# Nanobody design against an HTH hxlR-type domain-containing protein

Target, an HTH hxlR-type domain-containing protein from Pseudomonadota: MPCAADRLLRKLWGQWKTHVIYVLGEQQACRFGVLRRRIAGISPKVLTTRLRELEADGLVWREQENSIPPKVTYGLTKAGRAVHAVLKDIEQIDL

Starting nanobody binder, numbered sequentially along its chain: QVKLEESGGGLVQAGGSLRLSCAASGRTLSRYDTGWFRQTPGKERELVAAIELLFGSTHYADSVKGRFTISRDNAKSTVYLQMNSLKPEDTAVYYCAASRLFHADYYWGPGTQVTVSS

Computed backbone of the complex, before any changes:
Amino acid sequence: MPCAADRLLRKLWGQWKTHVIYVLGEQQACRFGVLRRRIAGISPKVLTTRLRELEADGLVWREQENSIPPKVTYGLTKAGRAVHAVLKDIEQIDL
Amino acid sequence: QVKLEESGGGLVQAGGSLRLSCAASGRTLSRYDTGWFRQTPGKERELVAAIELLFGSTHYADSVKGRFTISRDNAKSTVYLQMNSLKPEDTAVYYCAASRLFHADYYWGPGTQVTVSS
């Protein structure tokens, strides 16, 4: 039976997922275009997929404003902010 | 600040091989995600290959899968791109890139030209 840490690590598996969480944690919330520009090399299709996966896993929230054109903002949930804090701790480990 | 410098570019016939190297100085690469991008005139830089440090995952553009291999030697602070079975469409300036673990702000080398003749 996978432990809780194993389940979390599997949710973070995938190209760009940790980068998305990191950018959102540093900026608190931002629009799709900002994320795409901040993550060099990511295509819009891949970014959309990663955001949907992170939303489905409860790490990212998505909010669409009723404007023309529609404005979509992404941010970290409480769980997402906890993951971001762990990533910051991992960043300090000398590998 | 980390500084990156590519080497190993040049002219090669189609079907040939090249190995690019990217030496890092100023900082070691132990806390950096690293990768190779390429650019042809009039186009945006495109990702060729990357190593994600946290999970050790490698990522490749579809156009190079099976032909190119990215690797790194942390002791030498060096990233490599082995390019096999080269095609004329691989002709580009190749850039080494590094970003702090989980960050999306890349440091770039000046680039090295790879030209593949038919």

All structures and binding effects here are computed, and none has been tested experimentally.

## Positions across the three CDR loops

Q: In the first round, would the binder's predicted binding get stronger with F55Y in CDR2?

A: No, it is expected to weaken. Tyrosine adds a polar hydroxyl to the ring, but neither version has a reliable pose on the target, so no contact explains the loss. The starting sequence remains the working design.

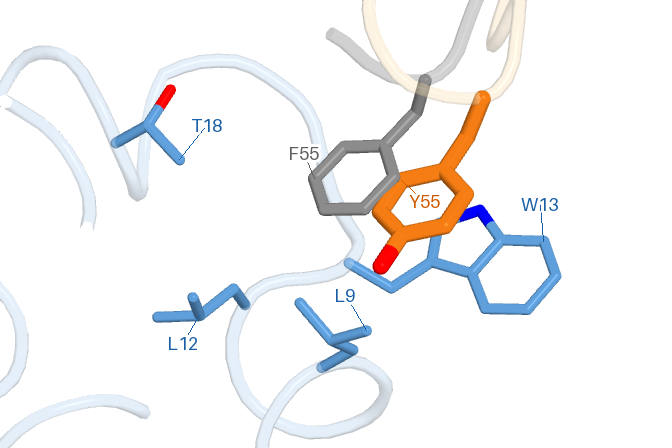
F55Y near target Leu9, Leu12, Trp13 and Thr18, with the old side chain gray, the new one orange and target residues blue. In every panel, a dashed line is a polar contact in that particular model; some don't hold up in repeat predictions, and the text doesn't count them.

Q: Would H103N in CDR3 leave the binder's modeled binding any different?

A: Yes, it is predicted to bind more weakly. Asparagine can still form hydrogen bonds but lacks histidine's aromatic ring. With the pose unresolved, the cause is unknown, and His103 stays.

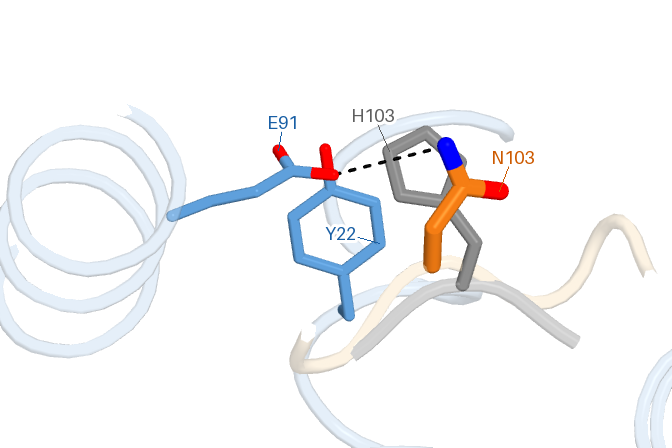
H103N with target Tyr22 and Glu91.

Q: How does S30F/F55R alter the predicted interaction?

A: The modeled interaction is diminished. CDR1 gains an aromatic ring while CDR2 trades one for a positive charge. No dependable pose emerges, and neither change can be blamed alone.

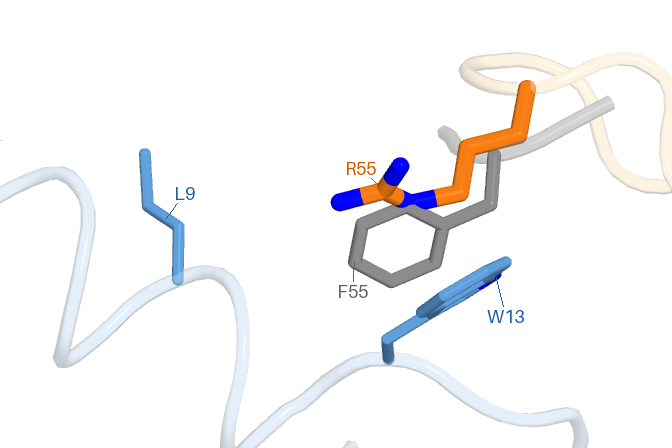
F55R with target Leu9 and Trp13, the old binder overlaid on the new pose.

Q: After D33K in CDR1, does predicted binding go down?

A: Yes, it goes down in the model. The change reverses the charge and lengthens the side chain, but the binder's placement is too uncertain to identify a partner. Asp33 stays.

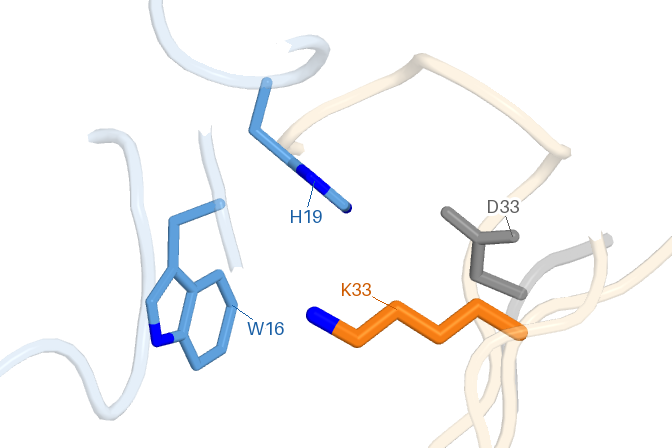
D33K with target Trp16 and His19.

Q: Is the S57D variant, altered in CDR2, expected to be a stronger binder?

A: No, the prediction is weaker. A small neutral side chain becomes negatively charged, and there are still no trustworthy contacts to interpret.

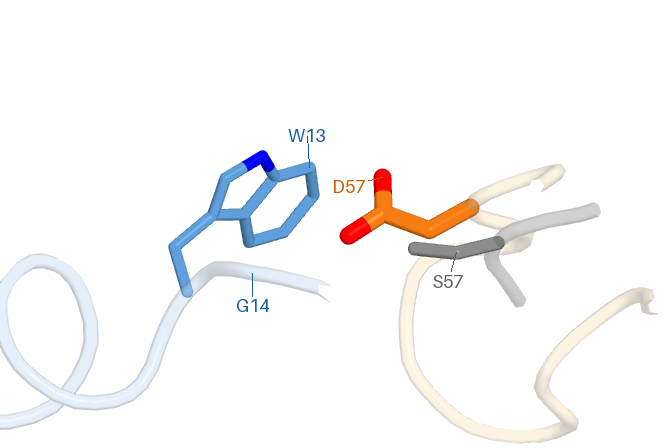
S57D with target Trp13 and Gly14.

Q: If the binder carried D33P/D105L, would its computed binding get stronger?

A: No, it is predicted to weaken instead. CDR1 and CDR3 each lose a negative charge, and proline also restricts the backbone. The pose stays undefined, and both aspartates are retained.

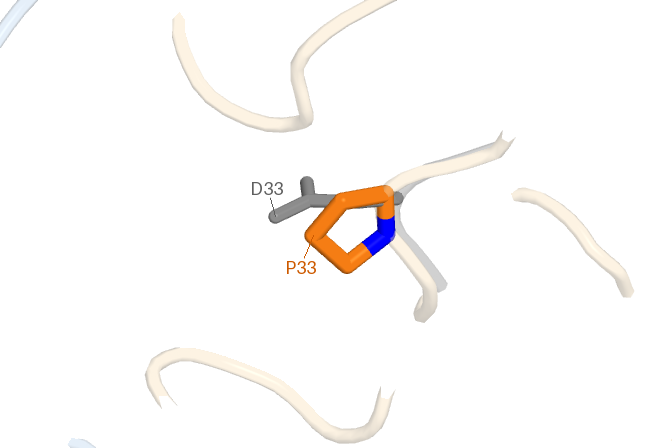
D33P, with the old binder overlaid on the new pose and no target residue near enough to draw.

Q: Would A104D in CDR3 make any difference to predicted binding?

A: Yes, the variant is expected to bind more weakly. A carboxylate is harder to bury than alanine's methyl group, though without a settled pose there is no telling whether that matters here.

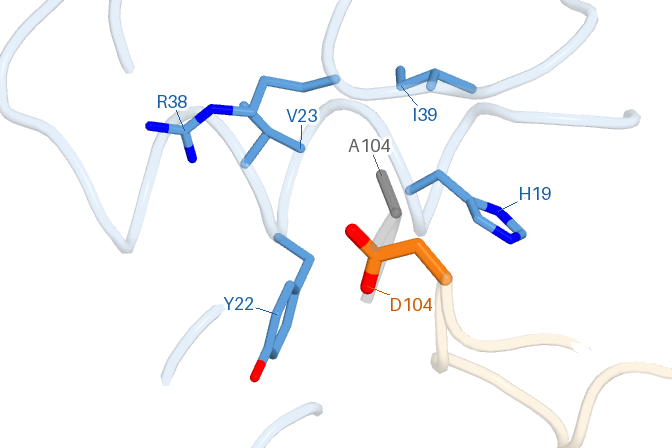
A104D with target His19, Tyr22, Val23, Arg38 and Ile39.

Q: What does F55L/L101V do to the modeled interaction?

A: The predicted interaction is diminished. Both positions, in CDR2 and CDR3, stay hydrophobic but shrink. Lost packing surface is one possibility, which these uncertain structures cannot confirm.

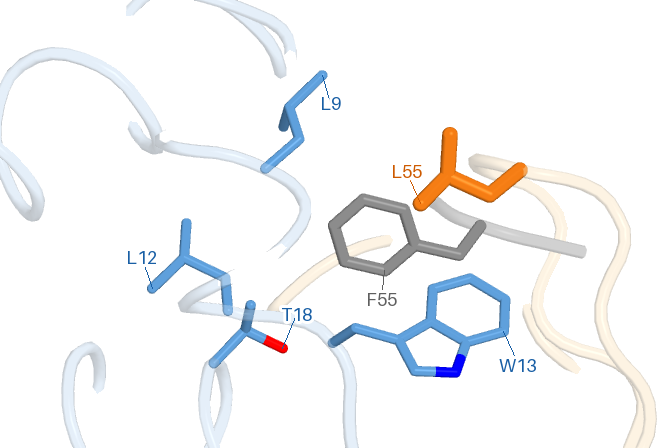
F55L with target Leu9, Leu12, Trp13 and Thr18.

Q: Does computed binding fall after D33I?

A: Yes, it falls in the model, again without a credible pose. Lysine and isoleucine have now each fared worse than aspartate at binder position 33, as has proline within a pair, for reasons that remain unclear.

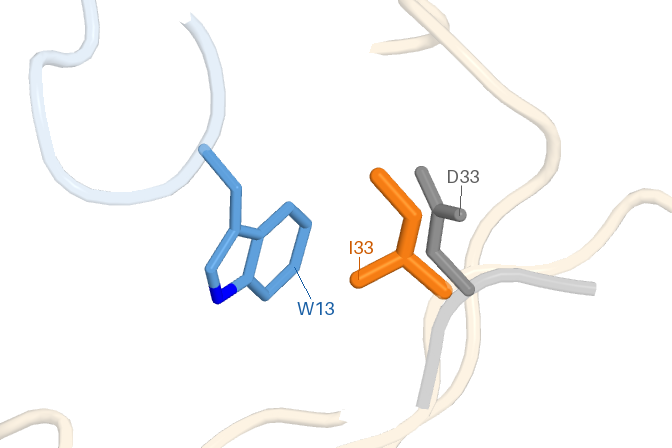
D33I with target Trp13, the old binder overlaid on the new pose.

## The CDR2 and CDR3 loops

Q: Is the R100K/F102L variant a stronger binder in the model?

A: No, it is predicted to be weaker. These CDR3 changes preserve charge and hydrophobicity but give up a guanidinium group and an aromatic ring. No firm contacts show which matters, and both original residues stay.

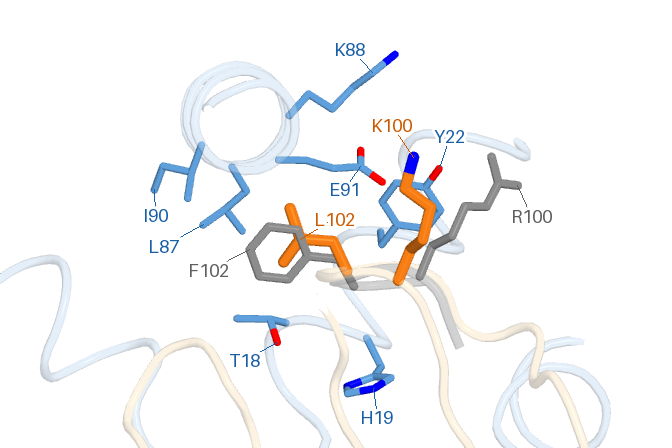
R100K/F102L with target Thr18, His19, Tyr22, Leu87, Lys88, Ile90 and Glu91.

Q: With L53I/F55K in CDR2, would predicted binding get stronger?

A: No, it is expected to weaken. The pair shifts a side-chain branch and replaces a ring with a charge, leaving the pose unresolved. Every variant so far that replaces binder Phe55 has lost ground, although only F55Y tests that position alone.

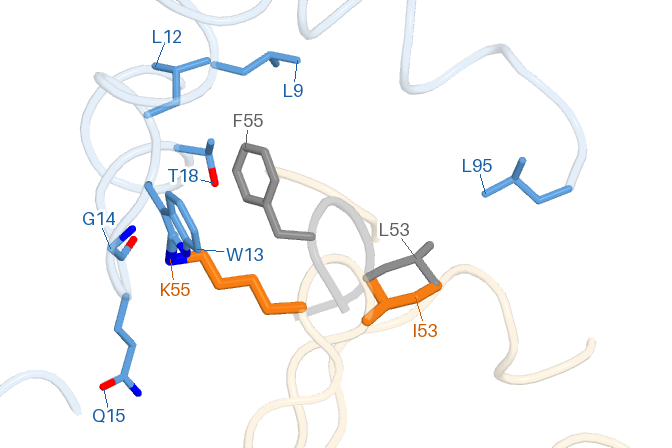
L53I/F55K with target Leu9, Leu12, Trp13, Gly14, Gln15, Thr18 and Leu95.

Q: Would E52F/A104S leave modeled binding any different?

A: No, the prediction is essentially the same. CDR2 trades an acid for a ring and CDR3 gains a hydroxyl, with no convincing pose. The changes may be neutral or may cancel, and neither is kept.

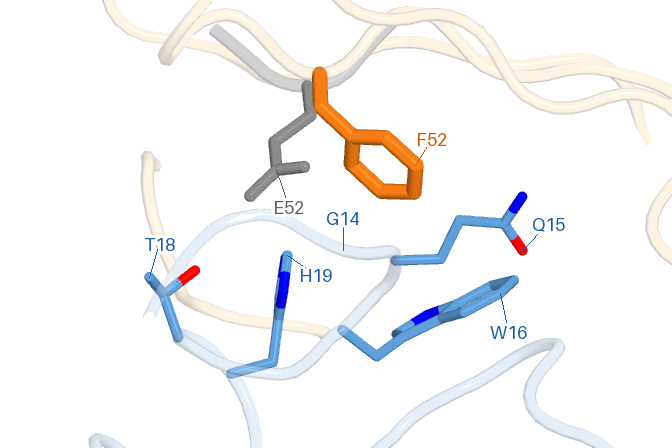
E52F with target Gly14, Gln15, Trp16, Thr18 and His19.

Q: How does L54F/G56L alter the predicted interaction?

A: The modeled interaction is greatly enhanced. The binder now has a defined pose, in which its Phe54 rests against Leu9 and Ile90, two hydrophobic residues in target helices. Binder Leu56 makes no consistent target contact.

The broad ring plausibly covers nonpolar surface that leucine fills less well, while replacing glycine may stiffen CDR2. This round cannot separate those effects. Both changes enter the working design.

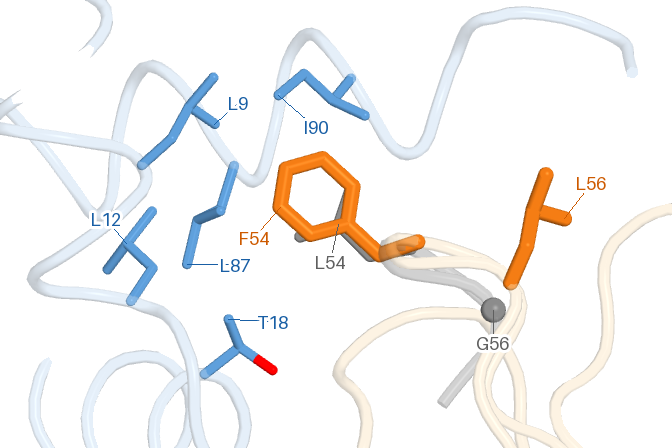
L54F/G56L with target Leu9, Leu12, Thr18, Leu87 and Ile90.

Q: After F54L/L101R, does predicted binding go down?

A: Yes, it goes down in the model. Binder position 54 loses its packing on target Leu9 and Ile90 and only grazes Thr18. Where binder Leu101 lay against target Glu91, Arg101 hydrogen-bonds to the backbone of Ile90, Glu91 and Ile93. Binder Phe102 gains packing on Glu91, while binder Arg31 loses its hydrogen bond to that residue's backbone.

The new hydrogen bonds may fail to repay the lost hydrophobic contact, since polar groups must shed water to pair. Neither change is isolated, and neither is kept.

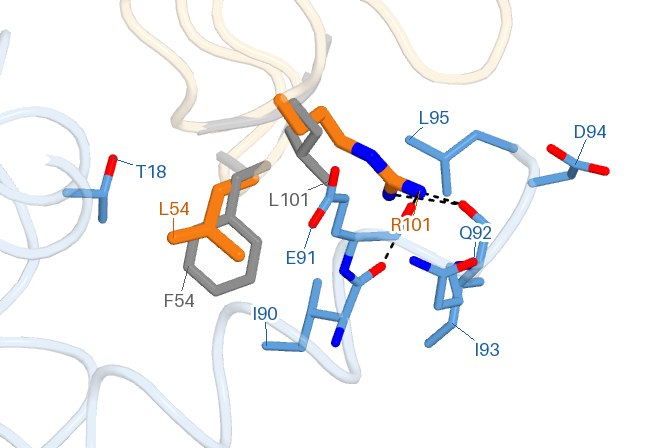
F54L/L101R with target Thr18, Ile90, Glu91, Gln92, Ile93, Asp94 and Leu95.

Q: Is the S57V/D105N variant expected to bind more strongly?

A: No, it is a weaker binder in the model. Binder Val57 brushes target Trp13, where serine had no lasting contact, and position 105 has no consistent partner before or after. The contacts do not explain the decline. Branched valine might strain CDR2, or the lost charge might matter at a distance. The pair is dropped.

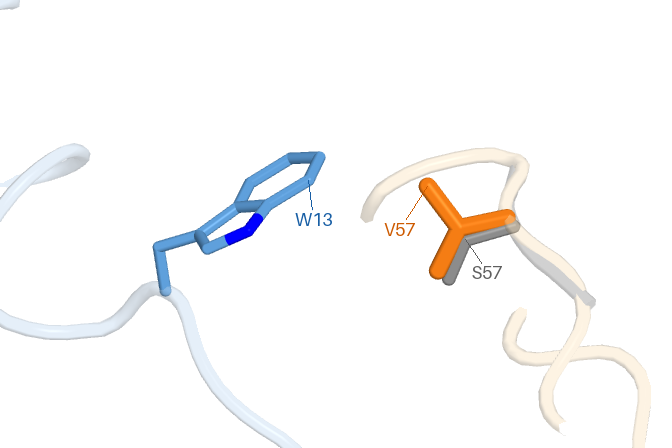
S57V with target Trp13.

Q: If the binder carried L101P/Y106R, would its predicted binding get stronger?

A: Yes, it is expected to strengthen. Both CDR3 positions actually make lighter contact. Pro101 only skims target Glu91, which leucine pressed against, and Arg106 skims target Trp16, His19 and Ala40, where tyrosine packed on Ala40.

The gains lie elsewhere. Binder Arg31 forms a salt bridge with target Asp94, binder Arg100 hydrogen-bonds to the Glu91 backbone, and binder Phe102 packs on Glu91. Hydrogen bonds from binder Arg31 to the Glu91 backbone and from binder His103 to target Tyr22 disappear. The pair may reshape CDR3 so that neighboring residues fit better, and both changes join the working design.

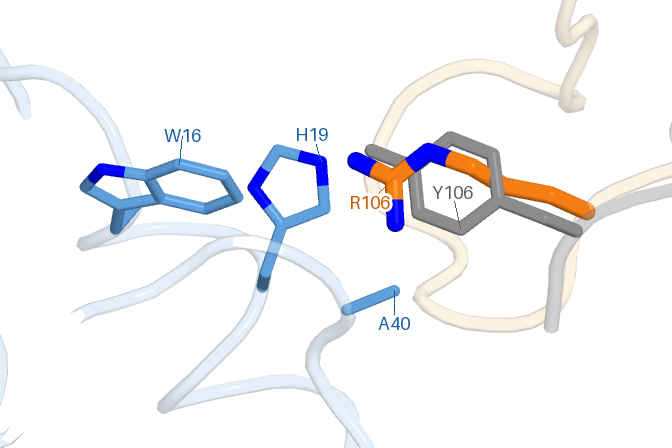
Y106R with target Trp16, His19 and Ala40.

## The CDR2 loop

Q: Would F55Q/L56G leave the binder with different predicted binding?

A: Yes, it is expected to bind far more weakly, and it no longer has a reliable pose. In the working design, binder Phe55 lies against target Leu12 and Trp13, while Leu56 has no persistent contact. Polar glutamine is probably a poor substitute on that hydrophobic patch, in keeping with earlier losses at position 55. Restoring flexible Gly56 could also contribute. Both changes are discarded.

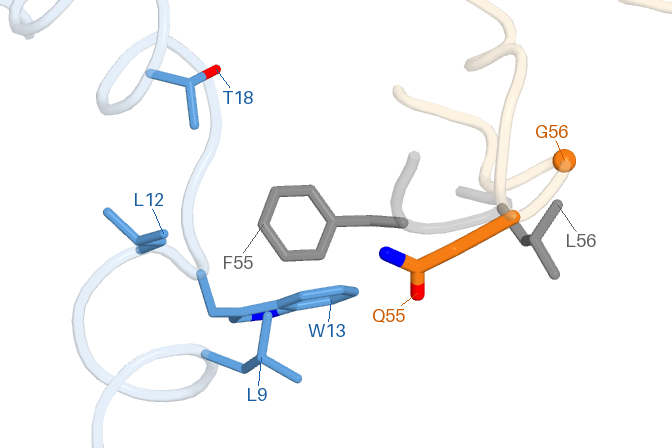
F55Q/L56G with target Leu9, Leu12, Trp13 and Thr18, the variant overlaid on the earlier design's pose.

Q: How does S57G affect the modeled interaction?

A: The predicted interaction is enhanced. Binder Ser57 has been grazing target Trp13, and glycine makes no steady contact, but its neighbors shift. Binder Phe55 gains packing on target Leu9 and Thr18, binder Phe54 exchanges target Leu9 for Leu95, and binder His59 leaves target Gln15.

Glycine allows backbone angles that other residues resist, so it may let CDR2 seat its rings better. That reading fits the poorer results with aspartate and, within a pair, valine here. Gly57 enters the working design.

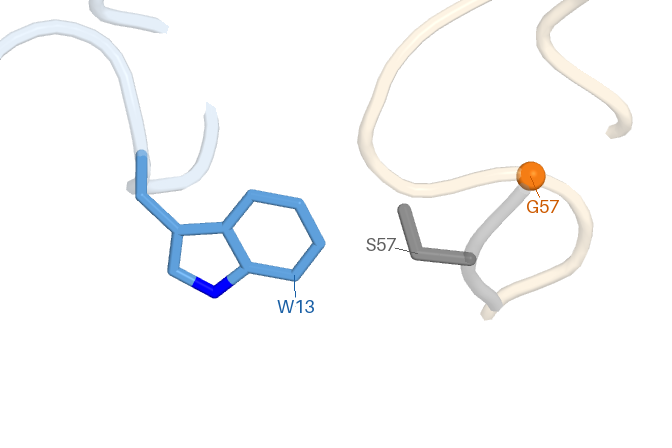
S57G with target Trp13.

## The CDR3 loop

Q: After F102W, does computed binding go down?

A: Yes, predicted binding drops sharply. Binder Phe102 sits against target Thr18, Tyr22, Leu87, Ile90 and Glu91. Tryptophan keeps these contacts, reaches target His19 and hydrogen-bonds to Thr18. Binder Leu47 and His59 also gain packing on target Gly41 and Gln15, respectively, and binder His103 hydrogen-bonds to target Tyr22.

However, binder Glu44 loses its salt bridge with target Arg36, and binder Phe54 and Leu56 lose their packing on target Leu95 and Gln15, respectively. The larger ring may overfill the site and displace the binder, so added local contact need not mean a better fit. Phe102 stays.

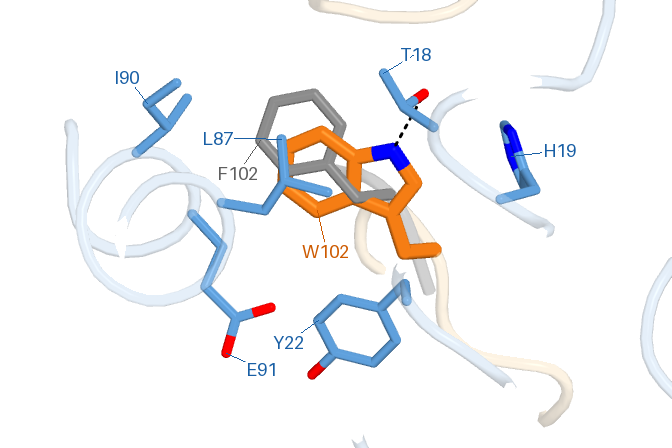
F102W with target Thr18, His19, Tyr22, Leu87, Ile90 and Glu91.

## The whole interface

The best design carries L54F/G56L/S57G/L101P/Y106R. It has a confidently modeled interface and is predicted to bind far better than the starting nanobody.

Final sequence: QVKLEESGGGLVQAGGSLRLSCAASGRTLSRYDTGWFRQTPGKERELVAAIELFFLGTHYADSVKGRFTISRDNAKSTVYLQMNSLKPEDTAVYYCAASRPFHADRYWGPGTQVTVSS

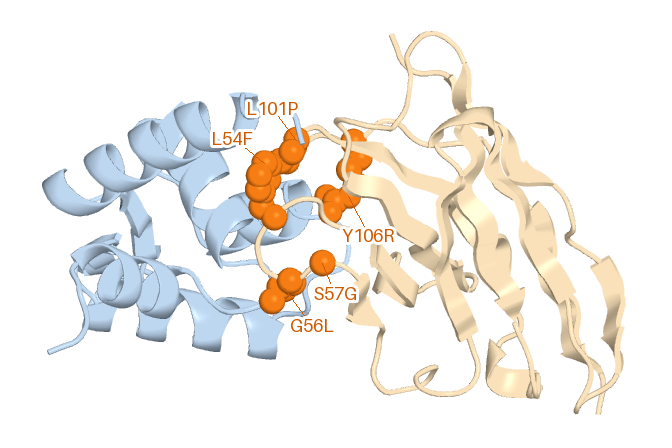
The final complex, with the target pale blue, the binder pale orange and side chains that differ from the start as orange spheres.

The predictions favor aromatic side chains on the target's hydrophobic surface. Binder Phe54 covers target Ile90 and Leu95, Phe55 covers Leu9, Trp13, Thr18 and Leu87, and Phe102 fits among Thr18, Tyr22, Leu87, Ile90 and Glu91. Beside the CDR2 rings, they favor Leu56, which now rests on target Trp13 and Gln15, and flexible Gly57. In CDR3, Pro101, now packed on target Glu91, and Arg106 are supported only as a pair.

Complementary polar groups surround this core in the model. Binder Arg100, Asp105 and Glu44 form salt bridges with target Glu91, Arg38 and Arg36, respectively. Binder His103 packs on target Tyr22 and hydrogen-bonds to Glu91, while binder Arg31 hydrogen-bonds to the target's Gln92 backbone. The framework adds hydrophobic contacts that no round tests: Phe37 on target Ala40 and Gly41, Leu47 on Trp16, and Trp108 on Ala40.

The predictions argue most directly against tryptophan at binder position 102 and, from paired changes, against shrinking Phe54 or giving Phe55 a smaller or charged replacement. With less structural support, they also disfavor Tyr55, Asn103, Asp57, Asp104 and the replacements tried for Asp33.